The target is a bacterial addiction module antidote protein of the HigA family.

Target sequence: MSKSSTTTNGPVNRLPPVHPGEVLREELKERGLTASALSRALDVPVTRVTDVLNGRRGVTADTALRLARFFGGSPQFWLNLQQSHDLKVAEAKAGDVIRKRVRPAA

Starting nanobody, numbered sequentially along the chain: QVQLVESGGGLVQAGGSLRLSCAASRSLLRFHPVGWYRQAPGKQRELVADISITGSTNYADSVKGRFTIARDNAKNTAYLQMNSLKPEDTAVYYCNAKRALRQDEQLWGQGTQVTVSS

The two are predicted to dock like this:
């Protein structure tokens, strides 16, 4: 009986955090839309849009619903991006302390 | 014009390795899930592996532990590292990218032949 080889020899999959604003900025660029045009389409103040685009504000459920209605797809796309970003940032900042101080439940 | 170009296919003996590459436009790779599919003659195209824009991966059972998908957003390239190749892996391998916001919009590469000889 030959040995089972579990060789994982390949490229690295560790990606930096992706803020939803980066994705939104690229979508606006591809469509030729300004932040002002998007804010009117979403029926929100323009500062809410520009803060998301610049990474100063996260995507809330309300914003995700408006984005999904306008662009299509599901609000879960935007919320998952936000959650992935927040987890990666939190892991980088506090992951070692959490592993040291928080014990897995039995 | 097709915006996805596969490379790295070829003839290899069983047990060997190949690394497939899928070069795409910068905006496409960074903001799109990428998948590798394969199709042997007379068979339906099947998913081999995919990777989300956040790095989450999924693999067909037939390739788990042998194949690794990755993406390098700085180079606008996705990779499929194929180890421990078997004759059953012989197929045309296709790169696929979907728009995350428009799931019905897909781009396919032209495909690259992988042939695994015994």
């Amino acid at each position: 009986m030959s040995k089972s080889s579990t060789t994982t020899n390949g490229p690295v999959n560790r990606l930096p955090p992706v803020h939803p604003g980066e994705v939104l900025r690229e979508e606006l660029k591809e469509r030729g839309l300004t932040a002002s045009a998007l804010s009117r389409a979403l029926d929100v103040p323009v500062t809410r849009v520009t803060d998301v685009l610049n990474g100063r504000r996260g995507v809330t459920a309300d914003t995700a619903l408006r984005l999904a209605r306008f662009f299509g797809g599901s609000p879960q796309f935007w919320l998952n991006l936000q959650q992935s970003h927040d987890l990666k940032v939190a892991e980088a900042k506090a992951g070692d302390v959490i592993r040291k101080r928080v014990r897995p439940a039995a | 014009q097709v915006q996805l170009v596969e490379s790295g296919g070829g003839l290899v003996q069983a047990g060997g390795s190949l690394r497939l590459s899928c070069a795409a436009s910068r905006s496409l790779l960074r903001f799109h899930p990428v998948g590798w599919y394969r199709q042997a003659p007379g068979k339906q195209r099947e998913l081999v592996a995919d990777i989300s824009i956040t790095g989450s991966t999924n693999y067909a059972d037939s390739v788990k532990g042998r194949f690794t998908i990755a993406r390098d957003n700085a180079k606008n390239t996705a990779y499929l590292q194929m180890n421990s190749l078997k004759p059953e892996d012989t197929a045309v391998y296709y790169c696929n990218a979907k728009r995350a916001l428009r799931q019905d919009e897909q781009l396919w590469g032209q495909g690259t032949q992988v042939t695994v000889s015994s």

All structures and outcomes described here come from computation, and none rests on a measured affinity.

The first candidate is G55->F/R99->L. In the binder's CDR2, G55 only grazes target N13 and L15, while R99 in CDR3 forms a salt bridge with target E27 and lies near the like charge of target R31. According to the prediction, the pair appears to compromise binding. No reliable arrangement of the complex emerges, so the loss cannot be traced to either substitution. The starting design remains the parent sequence, the best so far and the basis for the next candidate.

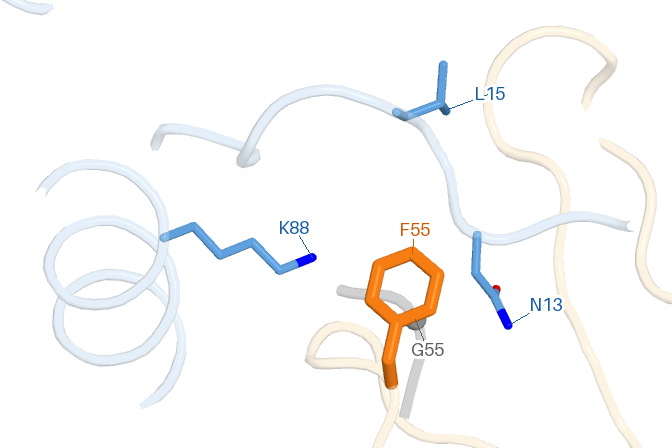
G55->F near target N13, L15 and K88, with the old side chain in gray, the new one in orange and target residues in blue. These views use one predicted model apiece and draw its polar contacts as dashes; the discussion ignores those that don't recur across predictions.

L29->K/I53->L/Q103->P alters all three binding loops. Binder L29 and Q103 have no lasting contact with the target, and I53 rests against target L81. One would expect this variant to bind more tightly than the parent sequence. K29 forms a salt bridge with target E22, L53 reaches target F77 as well as L81, and P103 makes no consistent contact. As the binder resettles, its R30 trades target E22 for E26 and a salt bridge with E30, and its F31 leaves target E22 and V23. An extra positive charge plausibly suits this acidic helix, though the credit cannot be divided here. All three substitutions are carried forward.

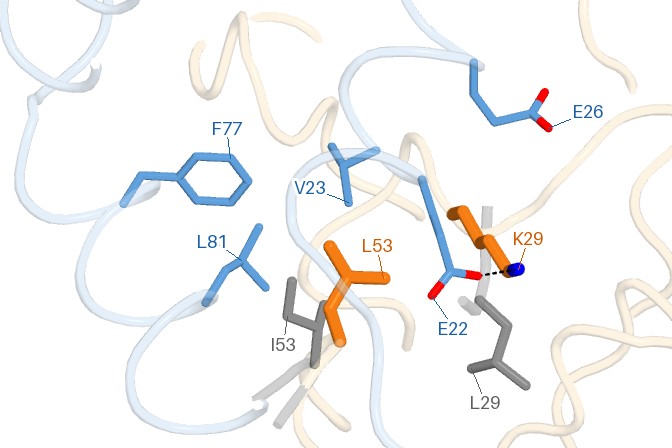
I53->L and L29->K with target E22, V23, E26, F77 and L81.

In H32->K/G55->R/S56->D, the binder gives up a histidine that lies against target F77, the glycine that skims N13 and L15, and a serine with no regular partner. Engineered into the parent sequence, these substitutions are predicted to loosen binding greatly. The complex cannot be modelled with confidence. Placing charges beside nonpolar F77 and L15 may be costly, but no single cause can be identified, and the set is discarded.

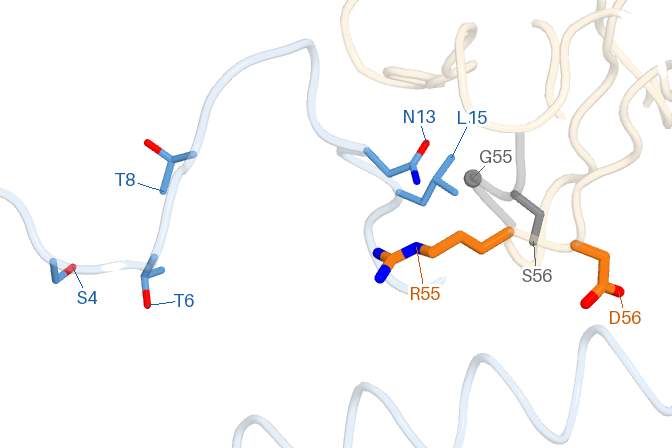
G55->R and S56->D near target S4, T6, T8, N13 and L15.

G55->F now appears alone, again replacing the binder glycine at the edge of target N13 and L15. If it is introduced, predicted binding stays about the same. The ring settles against target L15, V18 and K88, but the binder moves, losing the backbone hydrogen bond from its T54 to K88 and the contact of its framework R71 with L15. Gains and losses seem to cancel, and the parent sequence is unchanged.

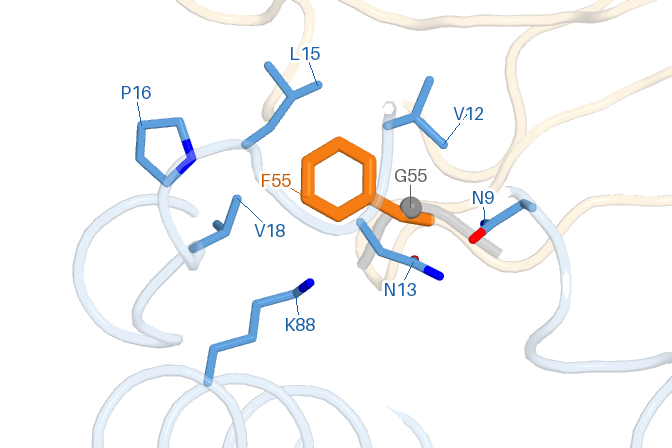
G55->F among target residues including V12, L15, V18 and K88.

R102->W replaces a CDR3 arginine whose only notable neighbor is the similarly charged target R31. In the model, the substitution appears to weaken binding. Tryptophan does lie against R31, but binder L53 loses target F77. Relieving an apparent repulsion is evidently not enough, perhaps because a positive charge is useful so near the target's glutamates. The arginine stays.

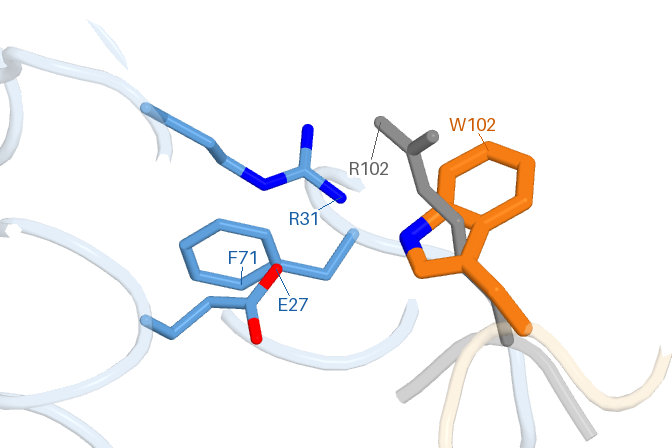
R102->W with target E27, R31 and F71.

N58->D adds a negative charge at a CDR2 position that does not engage the target. One would expect the variant to bind about as tightly as the parent sequence. The aspartate finds no stable partner either, which probably explains the indifference, and it is not retained.

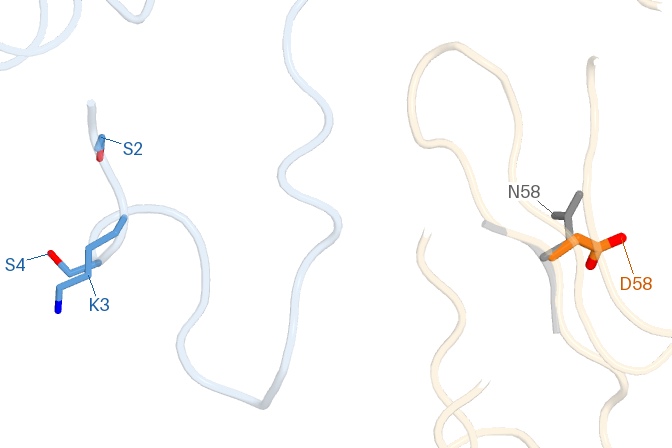
N58->D near target S2, K3 and S4.

L101->A shortens a CDR3 leucine that nestles against target E27, F71, F77 and W78. This substitution loosens predicted binding. Alanine still touches E27 and F71 but falls short of F77 and W78. The leucine probably supplies the reach needed to fill this aromatic patch, and it is kept.

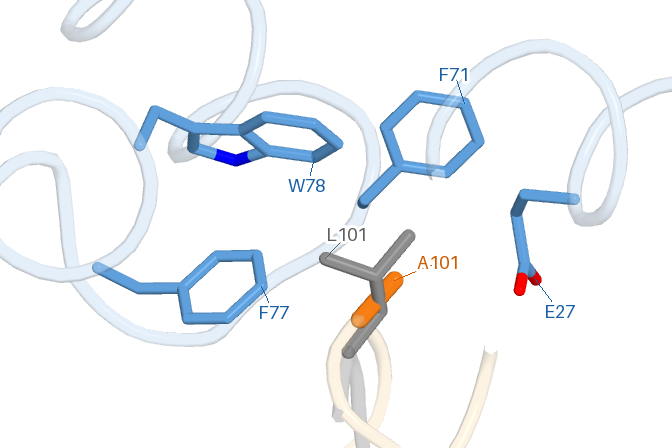
L101->A with target E27, F71, F77 and W78.

G55->F/R99->L returns, now in a parent sequence carrying K29, L53 and P103. As before, binder G55 brushes target N13 and L15, and R99 pairs with target E27 close to R31. If the pair is introduced here, binding is predicted to improve. F55 covers target L15, V18 and K88, again at the expense of the T54 hydrogen bond and the R71 contact, while L99 has no persistent partner. In the adjusted complex, binder R30 gains a salt bridge to target E27, L53 reaches target V23, and L101 forms a backbone hydrogen bond with target R31.

Since G55->F alone was neutral in this same parent sequence, R99->L tips the balance, possibly by freeing E27 for another arginine. The pair fared poorly in the starting design, so its value depends on the surrounding sequence. Both substitutions are carried forward.

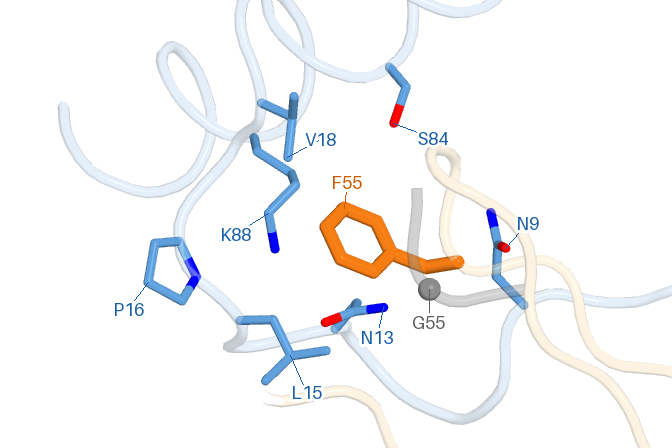
G55->F with target residues including L15, V18, S84 and K88.

R26->M removes a CDR1 arginine that forms a salt bridge with target E30. The calculation suggests that this boosts binding. Methionine makes no sustained contact, so the contacts do not explain the gain, although binder R30 also pairs with E30 and may make the lost bridge dispensable. M26 joins the parent sequence.

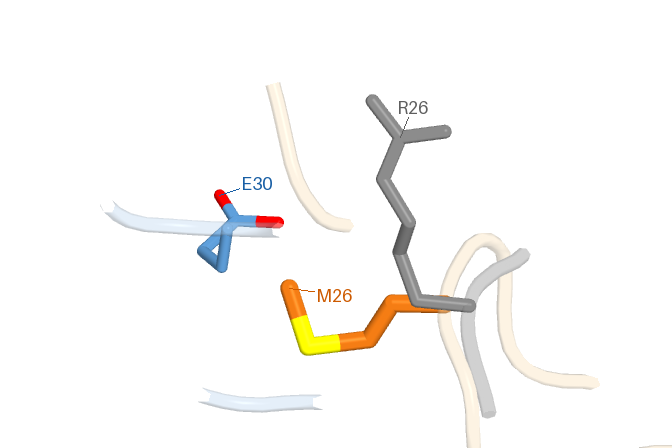
R26->M beside target E30.

S27->A/T54->I/R102->L makes three binder positions less polar. S27 touches target E26, T54 meets target L81 and S84, and R102 by now forms a salt bridge with target E27 while remaining near R31. One would expect this variant to bind more weakly than the parent sequence. A27 and I54 keep their predecessors' partners, but L102 disengages, the binder shifts, and the hydrogen bond from its L101 to target R31 disappears. Losing the arginine is the likeliest cause, though it is not isolated here. None of the three is kept.

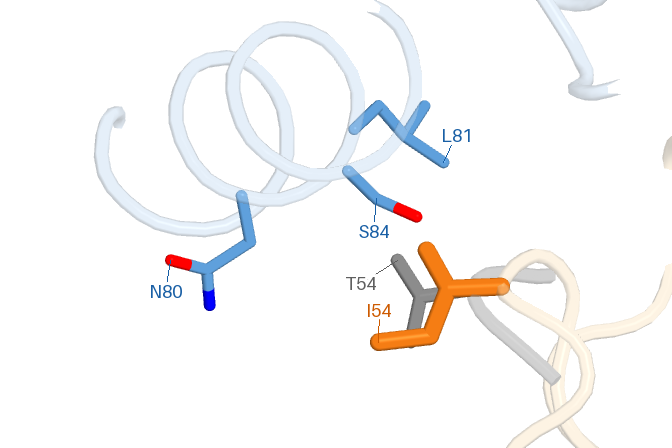
T54->I with target N80, L81 and S84.

P103->Q restores the original CDR3 glutamine in place of a proline that now rests against target G72. Engineered into the parent sequence, the reversion is predicted to loosen binding. Glutamine does not hold that contact, and the repositioned binder loses both the L101 hydrogen bond to target R31 and the R102 salt bridge to target E27. Proline's restricted backbone may hold the loop in a shape that presents these neighbors well, and it stays.

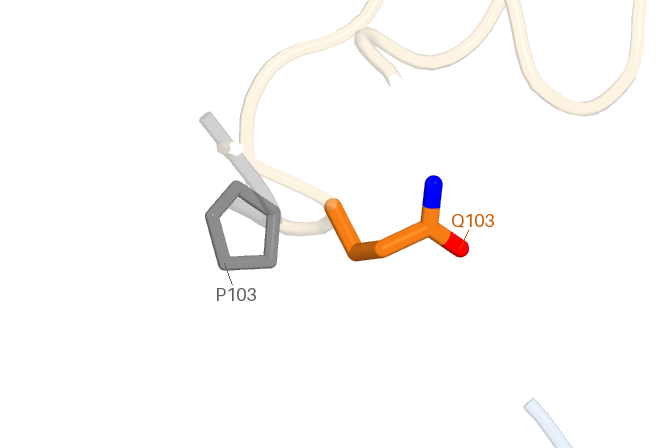
P103->Q, with the old binder laid onto the new pose and no target residue close enough to draw.

L53->I is another reversion, replacing the CDR2 leucine that lies against target V23 and F77. If isoleucine is restored, binding is expected to weaken. The side chain meets target V18 and L81 instead. The two isomers are similarly hydrophobic, so shape is the probable difference, with leucine's more distant branch point better placed to reach V23 and F77. Leucine is retained.

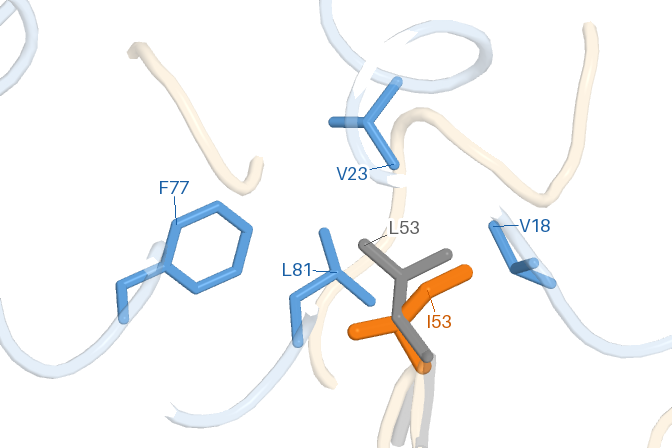
L53->I with target V18, V23, F77 and L81.

D104->G removes a CDR3 aspartate that has no regular contact with the target. In the prediction, this appears to strengthen binding. Glycine makes no contact either, so the interface offers no direct explanation. Removing a negative charge may help against an acidic surface, or glycine may ease the turn after P103. G104 enters the parent sequence.

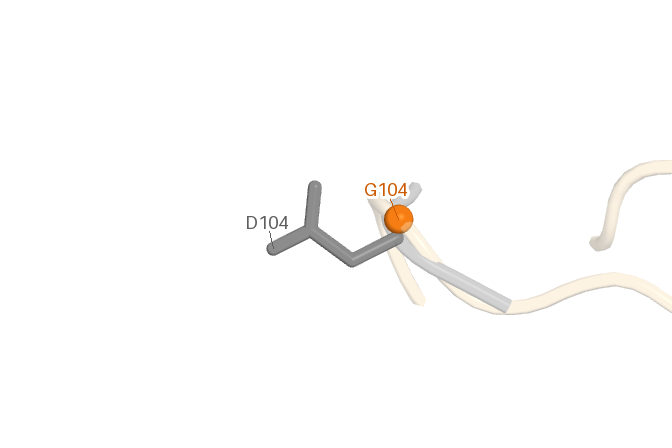
D104->G, with no target residue close enough to draw.

F55->L/L101->R/R102->W changes three engaged binder residues. F55 lies against target V12, L15, V18 and K88. L101 contacts target V23, E27, F71, F77 and W78 and hydrogen bonds to R31, and R102 pairs with E27. One would expect the variant to bind far more weakly than the parent sequence. It yields no trustworthy model of the complex. A charge at 101 seems poorly suited to the aromatic patch, and tryptophan at 102 was unfavorable before, but their shares are unknown. The set is dropped.

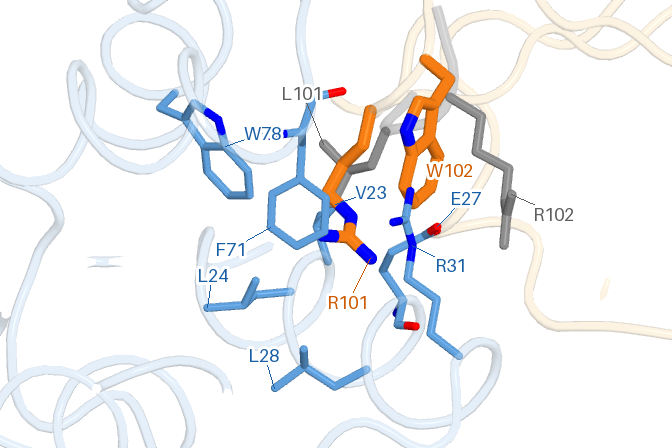
L101->R and R102->W, laid onto the earlier design's pose, near target residues including V23, E27, R31, F71 and W78.

R102->N puts a short, neutral polar side chain in place of the binder arginine that bridges to target E27 beside R31. This substitution greatly loosens predicted binding. Asparagine makes only glancing contact with E27 and R31. Binder L101 loses target V23 and P103 loses target G72, although L53 picks up target L81. Together with the tryptophan and leucine variants, this suggests that the position needs arginine's length and charge despite the nearby R31. R102 remains.

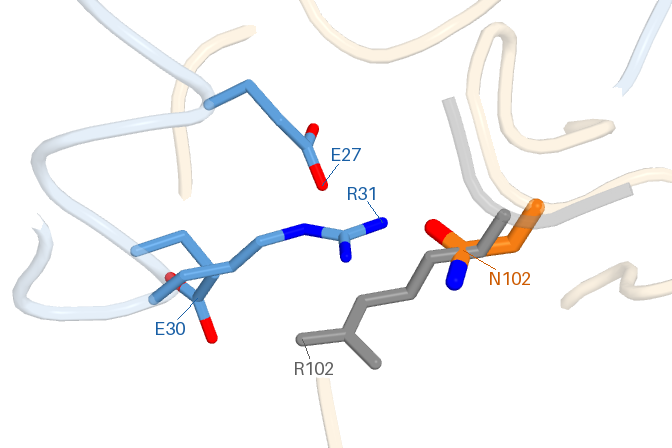
R102->N with target E27, E30 and R31.

R30->G removes the CDR1 side chain that forms salt bridges with target E27 and E30 and also lies along E30. If glycine is introduced, binding is predicted to weaken sharply. The position loses touch with the target and the binder reorients, with a new contact between its L53 and target L81 offering little apparent compensation. This arginine probably anchors CDR1 to the acidic helix, although glycine's flexibility may add to the cost. R30 is kept.

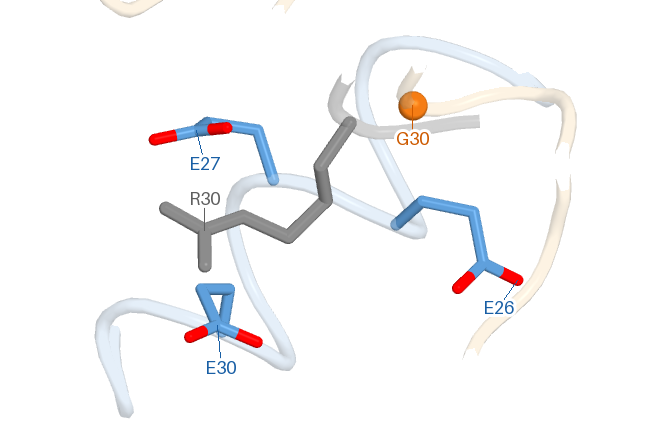
R30->G with target E26, E27 and E30.

L101->I exchanges isomers at the binder position that contacts target V23, E27, F71, F77 and W78 and hydrogen bonds to R31. In the model, it appears to compromise binding severely. Isoleucine keeps the other packing partners but loses F77 and the hydrogen bond, and the binder shifts. As with alanine, contact with F77 is lost, which suggests that the site needs leucine's particular reach and shape. The parent sequence stands.

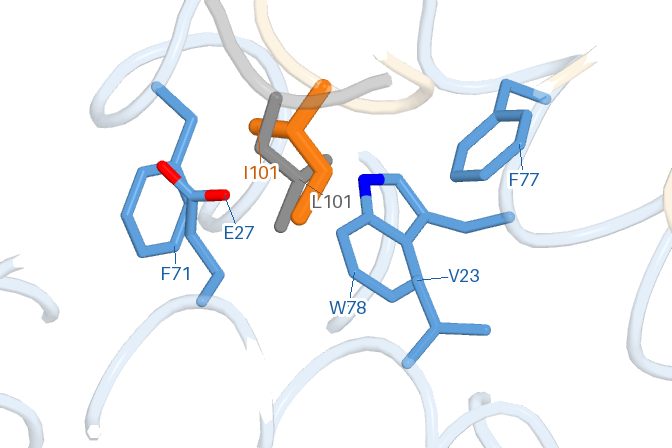
L101->I with target V23, E27, F71, F77 and W78.

The best design overall carries R26->M/L29->K/I53->L/G55->F/R99->L/Q103->P/D104->G. It is predicted to bind far better than the starting nanobody, with a confidently modelled interface.

Its sequence is: QVQLVESGGGLVQAGGSLRLSCAASMSLKRFHPVGWYRQAPGKQRELVADISLTFSTNYADSVKGRFTIARDNAKNTAYLQMNSLKPEDTAVYYCNAKLALRPGEQLWGQGTQVTVSS

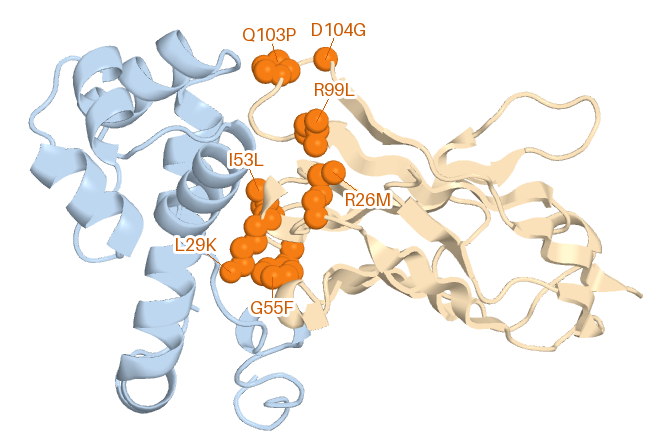
The final complex, with the target in pale blue, the binder in pale orange and the side chains that differ from the start as orange spheres.

Against this target, the predictions favor closely fitted nonpolar side chains next to well-placed positive charges. Binder position 101 is best served by leucine, set against target V23, F71, F77 and W78, with a second leucine at 53 meeting V23 and F77. Binder H32 and A100 also border F77, while T54 meets target L81 and S84. Phenylalanine at 55 covers target V12, L15, V18 and K88, but is favored only together with leucine at 99 and the earlier substitutions. Along the target's acidic helix, the models favor binder R30 for E27 and E30 and binder R102 for E27, with K29 pairing with E22, though that lysine was never tested alone. Proline at 103 and glycine at 104 appear to support CDR3.

The predictions disfavor shortening L101, exchanging L53 or L101 for isoleucine, and removing R30 or R102. Combinations that put new charges beside the nonpolar patches also fare badly. Yet not every salt bridge is worth keeping, since the best design gives up those of binder R26 and R99, whose target glutamates are served by other arginines.